A nanobody against the toxin RelE, mutant by mutant

The starting design was a nanobody modelled against RelE, a bacterial addiction module toxin. It sat across a helical face of the target and the edge of the neighbouring strands, using all three CDR loops and a little framework. Structures and binding effects here are all model predictions, and experiments might show something different.

Target sequence: MNLTLIITPEFARAVKSLLKKYRLILNDLKTLEQELSTGEAKAVELGRNCYKTRLPNSSIPVGKSGGFRIIYFYKKDDKIYLLDIYSKTEMGNIRDARLIEILKSNHLE

Starting nanobody: DVQLVESGGGLVQPGGSLRLSCAASESIAGMLILAWYRQGPGEQRELVAVIFSFGSTYYADSVKGRFTISRDNAKNMVYLLMSNLRPEDTAVYYCNRAQNSPWGQGTQVTVSS

Co-folded model of the target and the binder:
Amino acid sequence: MNLTLIITPEFARAVKSLLKKYRLILNDLKTLEQELSTGEAKAVELGRNCYKTRLPNSSIPVGKSGGFRIIYFYKKDDKIYLLDIYSKTEMGNIRDARLIEILKSNHLE
Amino acid sequence: DVQLVESGGGLVQPGGSLRLSCAASESIAGMLILAWYRQGPGEQRELVAVIFSFGSTYYADSVKGRFTISRDNAKNMVYLLMSNLRPEDTAVYYCNRAQNSPWGQGTQVTVSS
């Protein structure tokens, strides 16, 4: 099964910020694209049809536990909306209020 | 991996413009990321511009305001419109998805009086 990935403005903004610090992030996003579109990503449910998955940060020498976190929305229409990306070393977990705000802005609630 | 072939380079005077093209061997419509890189004489290859699916873009500070990346999914083409060119823009330009994807031959841009 192949899923269509949709980038939200919030996700694009986050990637632009991370590109300034992590020059190999495009390698990691290519991996993410493959894993999500084929349904191979391992994810944790956050509620509200939202999920969190881990992604290695190729710009630093640590594994997935120290890498990126990807927040996405998925609801039975073969589309995955990428909502946010952050470095674990810069932010612990996404706050509920931020998640709800992104969902509302993209009409995904 | 998809084959990406660059073209449109050439010799241009400072202040001039060029449009680079990147032809894909497969549909690009589903590709999350497409980018232009460049490698100047004696330099490492550097990211120049990124275009995401659905049109959001990123530019390196050195080219912001002068270069425009675009994509035409129907024609399987990625473009880099370069304006107000400077000698420092002299490089081989490459189109790719990511740094760890196979590189094409590139297209030479030379900015000289």
């Amino acid at each position: 099964m192949n899923l269509t990935l949709i980038i939200t403005p919030e996700f694009a903004r986050a990637v632009k910020s991370l590109l300034k610090k992590y020059r190999l992030i495009l390698n990691d996003l290519k991996t993410l694209e493959q894993e999500l579109s084929t349904g191979e990503a391992k994810a944790v449910e956050l509620g509200r049809n939202c999920y969190k998955t881990r992604l290695p940060n190729s710009s630093i020498p640590v594994g997935k536990s120290g890498g990126f976190r990807i927040i996405y929305f998925y609801k039975k229409d073969d589309k995955i909306y990428l909502l946010d990306i952050y470095s674990k070393t810069e932010m612990g977990n996404i706050r509920d209020a931020r998640l709800i705000e992104i969902l509302k802005s993209n009409h995904l609630e | 991996d998809v084959q990406l072939v660059e073209s449109g380079g050439g010799l241009v005077q400072p202040g001039g413009s060029l449009r680079l093209s990147c032809a894909a061997s497969e549909s690009i419509a589903g590709m999350l990321i497409l980018a232009w890189y460049r490698q100047g004489p004696g330099e490492q290859r550097e990211l120049v511009a990124v275009i995401f699916s659905f049109g959001s873009t990123y530019y390196a500070d050195s080219v912001k305001g002068r270069f425009t990346i675009s994509r035409d999914n129907a024609k399987n083409m990625v473009y880099l419109l370069m304006s107000n060119l400077r000698p420092e823009d002299t490089a081989v330009y490459y189109c790719n998805r990511a740094q760890n994807s196979p590189w094409g031959q590139g297209t030479q841009v030379t900015v000289s009086s």

Numbering runs sequentially along each chain, without an antibody scheme. In CDR1, Leu32 lay against the target's Ile7, Glu33 and Leu82, while Ile33 met its Leu26 and Leu29. CDR2 covered the target's Ile6, Ile7, Val15, Lys16 and Leu19. CDR3 ran along the target from Leu24 to Glu33, mixing packing with polar bonds. Each mutant was compared with the incumbent, the best design up to that point.

Mutating tyrosine 58 to lysine, in CDR2, scored far below the starting design. The tyrosine had rested on the target's Lys16 and Leu19, and the mutant could not be placed reliably. Trading a broad ring for a positive charge beside a target lysine probably cost packing and added repulsion.

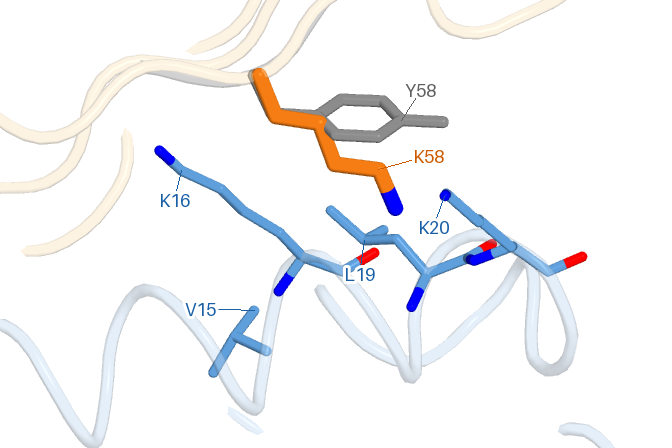
Tyrosine 58 to lysine, laid onto the earlier pose near the target's Lys16 and Leu19, with the old side chain gray, the new one orange and target residues blue. In every panel, a dashed line is a polar contact in that particular model; the description keeps to bonds found in a majority of the models.

Changing asparagine 100 to tyrosine, in CDR3, was a large predicted loss. The asparagine had nestled against the target's Asn27, hydrogen bonding to it through the backbone and also to the target's Lys30. With tyrosine there was no dependable model of the complex, perhaps because the ring was too bulky for this polar spot.

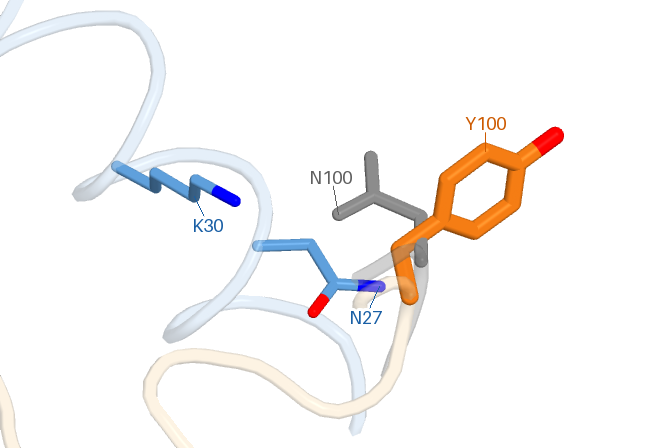
Asparagine 100 to tyrosine, with the target's Asn27 and Lys30.

Asparagine 100 to histidine was predicted to destabilize the complex severely. Its placement was uncertain too. Histidine can form hydrogen bonds, so polarity alone seemed insufficient: the target's Asn27 and Lys30 may have needed the size and geometry of the small amide.

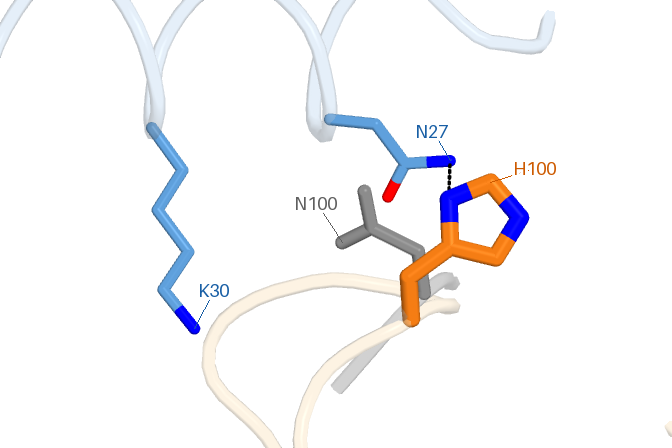
Asparagine 100 to histidine, with the target's Asn27 and Lys30.

The CDR3 mutation arginine 97 to tyrosine was expected to hurt badly. Arginine had formed a salt bridge with the target's Glu33, which a neutral tyrosine cannot do. That loss may explain why the model found no convincing arrangement for the pair.

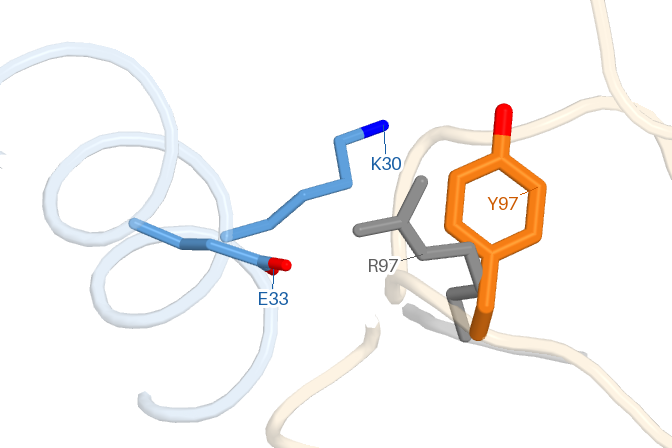
Arginine 97 to tyrosine, laid onto the earlier pose beside the target's Lys30 and Glu33.

Threonine 57 to tryptophan, in CDR2, scored level with the incumbent. Both residues hydrogen bonded to the target's Lys16 through the backbone, and the large new ring found nothing to pack against. Nearby, the binder's Phe54 lost contact with the target's Ile6. The mutation was not kept.

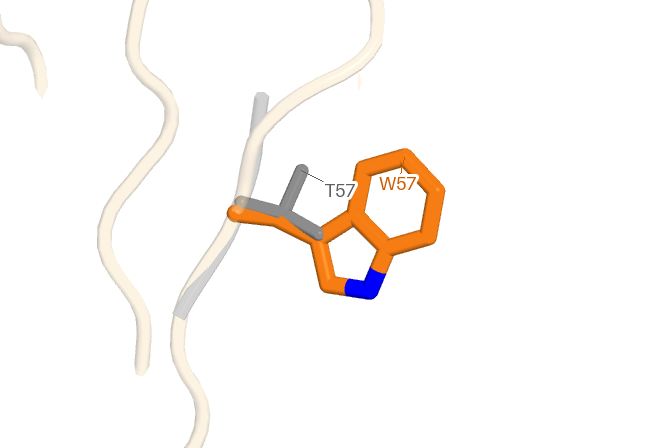
Threonine 57 to tryptophan, with no target residue close enough to be drawn.

With isoleucine 33 to alanine, in CDR1, the modelled interaction got stronger, and this mutant became the incumbent. Isoleucine had pressed against the target's Leu26 and Leu29, whereas alanine only grazed Leu26. The binder's Val50 replaced its framework Leu47 against that leucine, and its Phe54 reached the target's Ile7. Removing bulk may have let the surrounding surfaces settle together more comfortably.

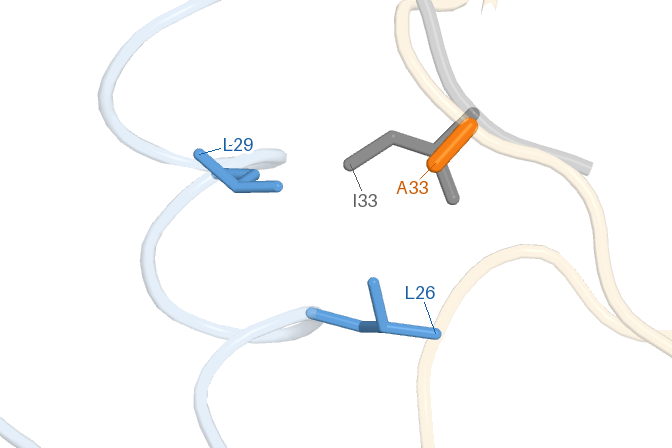
Isoleucine 33 to alanine, with the target's Leu26 and Leu29.

Glutamine 99 to glutamate, in CDR3, made no real predicted difference and was set aside. The two side chains have nearly the same shape, and either one lay on the target's Leu24 while the backbone bonded to its Asn27. Neither contact depended on charge.

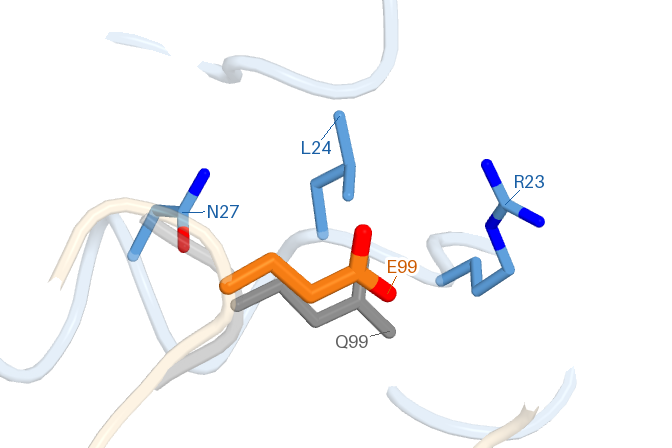
Glutamine 99 to glutamate, with the target's Arg23, Leu24 and Asn27.

Arginine 97 to phenylalanine scored far below the incumbent. By now the arginine leaned on the target's Lys30 as well as pairing with its Glu33. Phenylalanine, like tyrosine, left the binding position unresolved, suggesting that an uncharged ring was a poor substitute beside that glutamate.

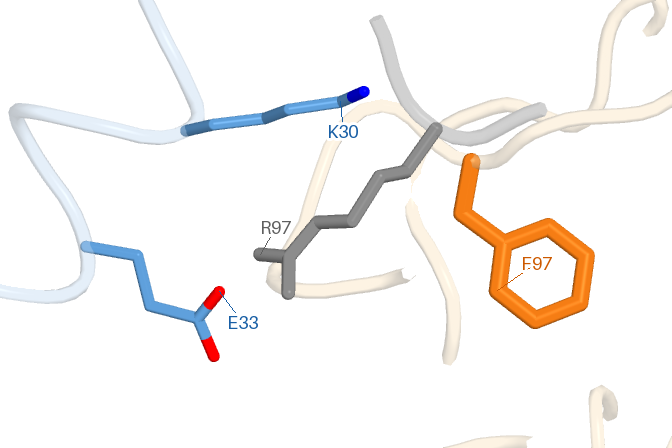
Arginine 97 to phenylalanine, with the target's Lys30 and Glu33.

Phenylalanine 52 to leucine, in CDR2, was predicted to stabilize the complex and was carried forward alongside Ala33. Leucine kept the ring's contacts with the target's Ile7 and Val15 and also reached its Ala12. A smaller, branched side chain apparently fitted this hydrophobic patch between strand and helix better than a flat ring.

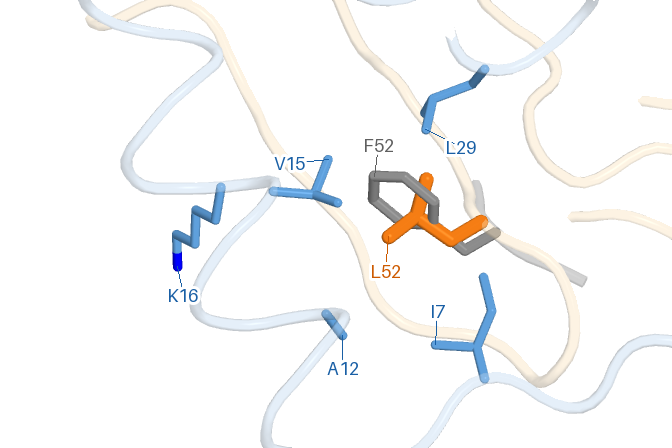
Phenylalanine 52 to leucine, with the target's Ile7, Ala12 and Val15 among the residues drawn.

Arginine 97 to lysine left the modelled interaction about as strong as before, so arginine stayed. Lysine gave up the packing on the target's Lys30 but preserved the salt bridge to its Glu33. Set beside the two aromatic mutants, this pointed to positive charge on a flexible chain as the feature that mattered.

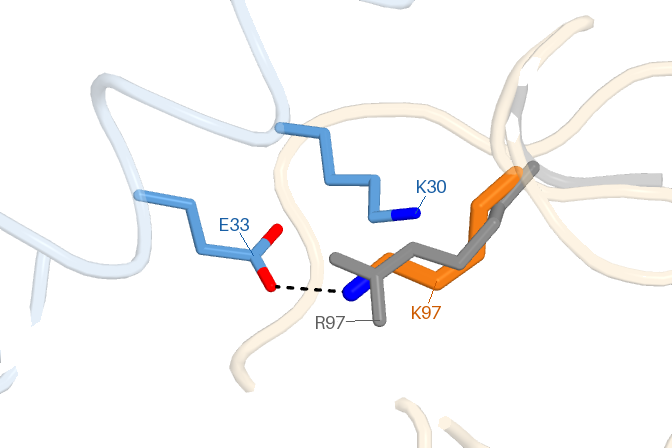
Arginine 97 to lysine, with the target's Lys30 and Glu33.

Glycine 30 to leucine, in CDR1, was neither a predicted gain nor a loss. Glycine had just brushed the target's Glu33, and leucine added only a glancing contact with its Thr4. This position seemed too peripheral to bury a hydrophobic side chain, and the incumbent stood.

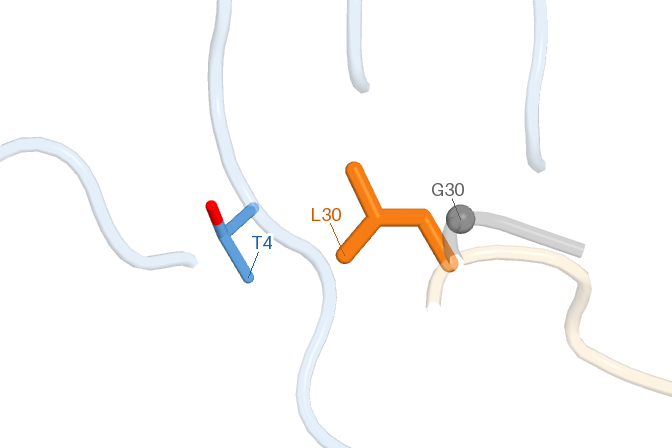
Glycine 30 to leucine, with the target's Thr4.

For leucine 32 to tyrosine, also in CDR1, the predicted loss was large. The binder's leucine had tucked in among the target's Leu5, Ile7, Leu82 and Glu33, with a backbone hydrogen bond to the glutamate. The mutant yielded no trustworthy pose. A longer, rigid ring with a polar tip probably could not fit this mostly hydrophobic pocket.

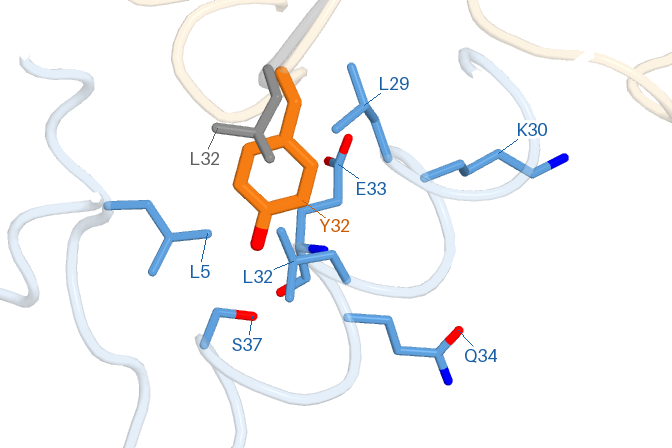
Leucine 32 to tyrosine, laid onto the earlier pose near target residues including Leu5, Leu29 and Glu33.

Phenylalanine 54 to asparagine, in CDR2, scored above the incumbent and joined Ala33 and Leu52 in the design. In the incumbent the ring lay on the target's Ile6, while asparagine rested against its Ile7 instead. A small polar residue may suit this strand edge, though the shift in contact does not by itself explain the gain.

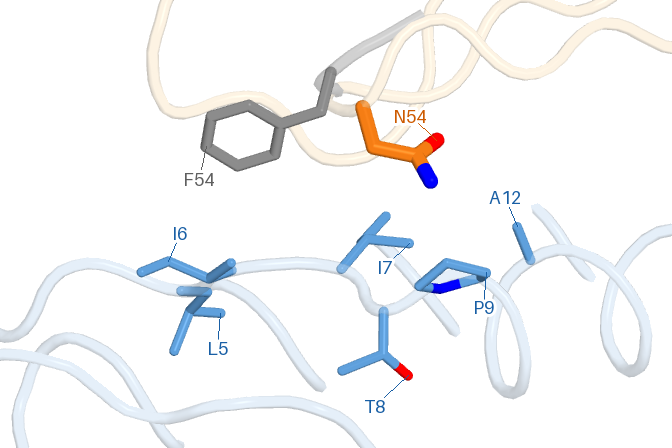
Phenylalanine 54 to asparagine, with the target's Ile6, Ile7 and their neighbours.

Serine 101 to tyrosine, in CDR3, was expected neither to help nor to hurt, and it was not adopted. Serine had hydrogen bonded to the target's Lys30, and tyrosine packed against that lysine instead. With its charged tip and hydrocarbon stem, lysine can accept either kind of partner, and the exchange appeared roughly even.

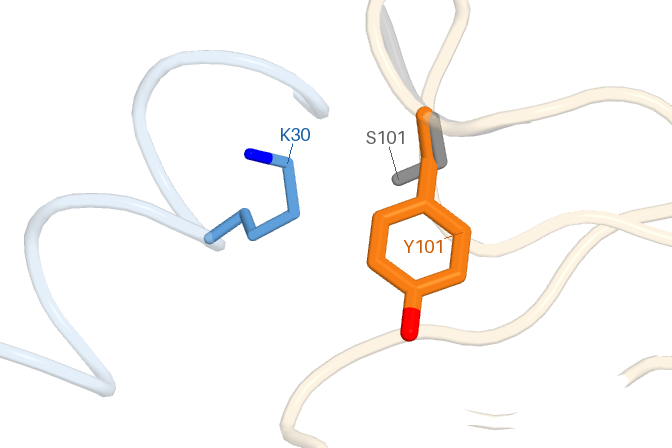
Serine 101 to tyrosine, with the target's Lys30.

Glutamine 99 to glutamate, retried on the updated incumbent, again scored about the same. This time glutamine had a hydrogen bond to the target's Arg23, which glutamate turned into a salt bridge while keeping the contacts with Leu24 and Asn27. A charge pair on a target loop may gain little when water competes for it. Glutamine remained.

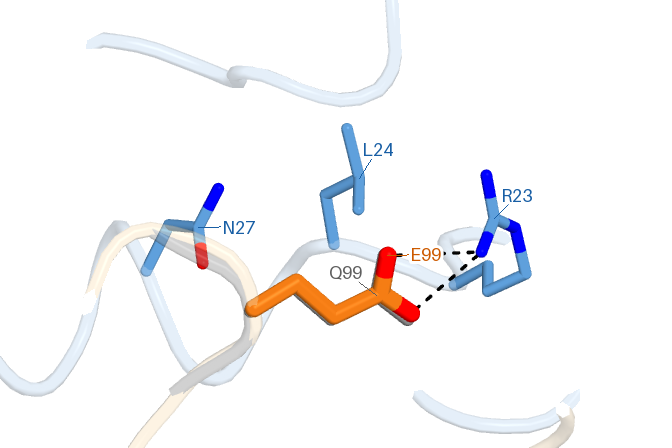
Glutamine 99 to glutamate in the updated design, with the target's Arg23, Leu24 and Asn27.

Leucine 32 to isoleucine had little predicted effect, and leucine was retained. Isoleucine no longer reached the target's Leu5 or Leu82, but it held the packing on Ile7 and Glu33 and the backbone bond to Glu33. Given the tyrosine result, the pocket seemed to tolerate a different branching pattern far more readily than a large ring.

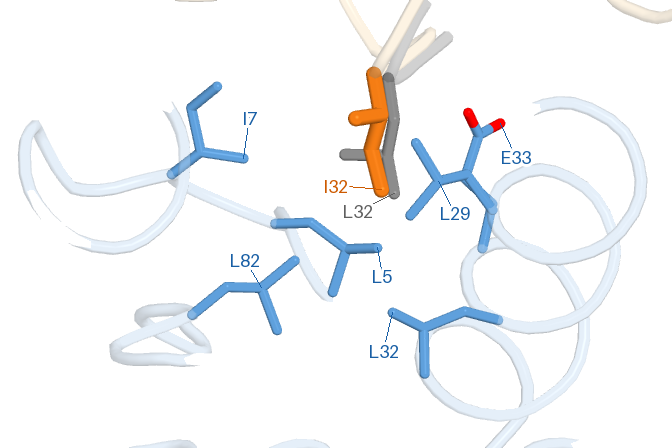
Leucine 32 to isoleucine, with target residues including Leu5, Ile7, Glu33 and Leu82.

The modelled interaction got weaker with leucine 52 to tyrosine, and the mutation was dropped. Like the original phenylalanine, tyrosine touched the target's Ile7 and Val15 but missed its Ala12, and the binder's Thr57 lost its backbone bond to the target's Lys16. New contacts from the binder's Leu47 to the target's Leu19, and from Asn54 to the target's Ile7 backbone, evidently did not compensate. Both rings thus looked less suited to this patch than leucine.

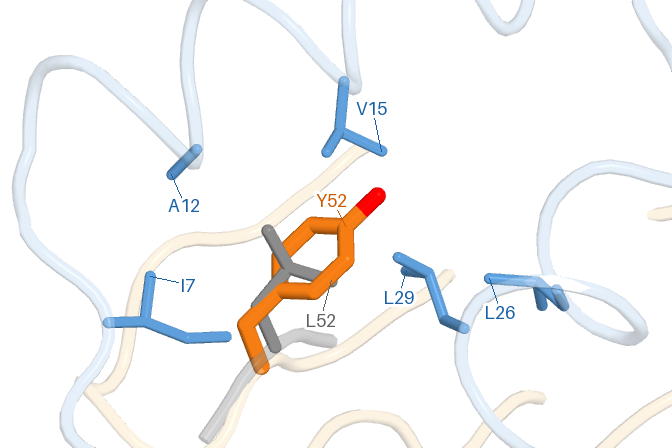
Leucine 52 to tyrosine, with target residues including Ile7, Ala12 and Val15.

Alanine 98 to leucine, in CDR3, was predicted to destabilize the complex and was not carried forward. Alanine had sat against the target's Leu26 and Asn27, while leucine shifted to Asn27 and Lys30. The binder's Asn100 lost its packing and backbone bond to the target's Asn27, forming a different hydrogen bond there, and Thr57 lost its bond to the target's Lys16. Although the binder's Leu47 and Tyr58 picked up contacts, the extra bulk probably pushed CDR3 out of its close fit.

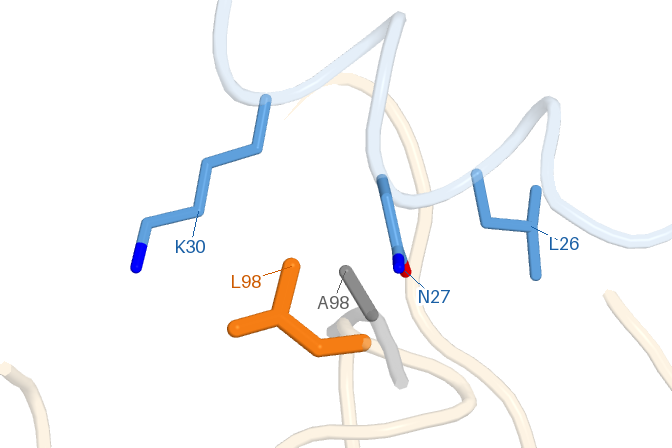
Alanine 98 to leucine, with the target's Leu26, Asn27 and Lys30.

Methionine 31 to arginine, in CDR1, scored on a par with the incumbent, which stayed in place. Methionine had hardly touched the target's Glu33, whereas arginine packed against it and formed a salt bridge. That glutamate was already paired with the binder's Arg97, so another positive partner may have had little to add.

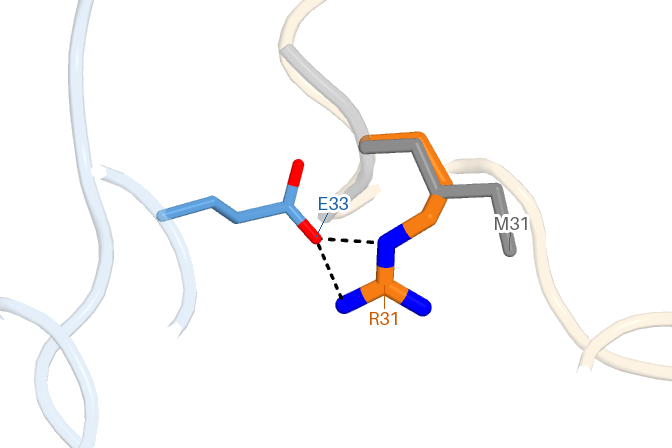
Methionine 31 to arginine, with the target's Glu33.

The best design overall combined isoleucine 33 to alanine, phenylalanine 52 to leucine and phenylalanine 54 to asparagine. It scored far above the start, and its interface was modelled with confidence.

Final nanobody: DVQLVESGGGLVQPGGSLRLSCAASESIAGMLALAWYRQGPGEQRELVAVILSNGSTYYADSVKGRFTISRDNAKNMVYLLMSNLRPEDTAVYYCNRAQNSPWGQGTQVTVSS

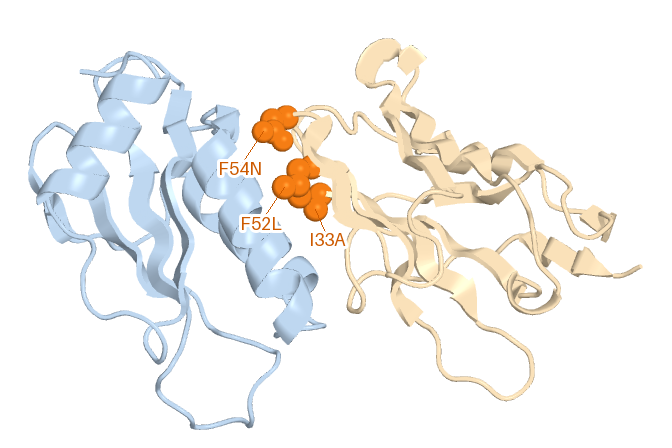
The whole final complex, with the target pale blue, the binder pale orange and the side chains that differ from the start as orange spheres.

Against this target, the predictions favored compact side chains over the hydrophobic surface. Binder position 32 suited leucine or isoleucine beside the target's Ile7 and Glu33, and position 52 suited leucine against its Ile7, Ala12 and Val15. Alanine was preferred at 33 and 98, near the target's Leu26, where the binder's Val50 also packed. Asparagine was favored over phenylalanine at 54, and tyrosine over lysine at 58, where the ring covered the target's Leu19.

On the polar side, the predictions favored arginine or lysine at binder position 97 for the target's Glu33, and asparagine at 100 for its Asn27 and Lys30. They argued against rings at 32, 52, 97 and 100, extra bulk at 33 and 98, and a positive charge at 58. Larger side chains at 30, 57 and 101 and added salt bridges from 31 and 99 were tolerated without a predicted gain. Every modelled improvement came from making a side chain smaller, which suggests that this surface rewarded a close fit more than added bulk.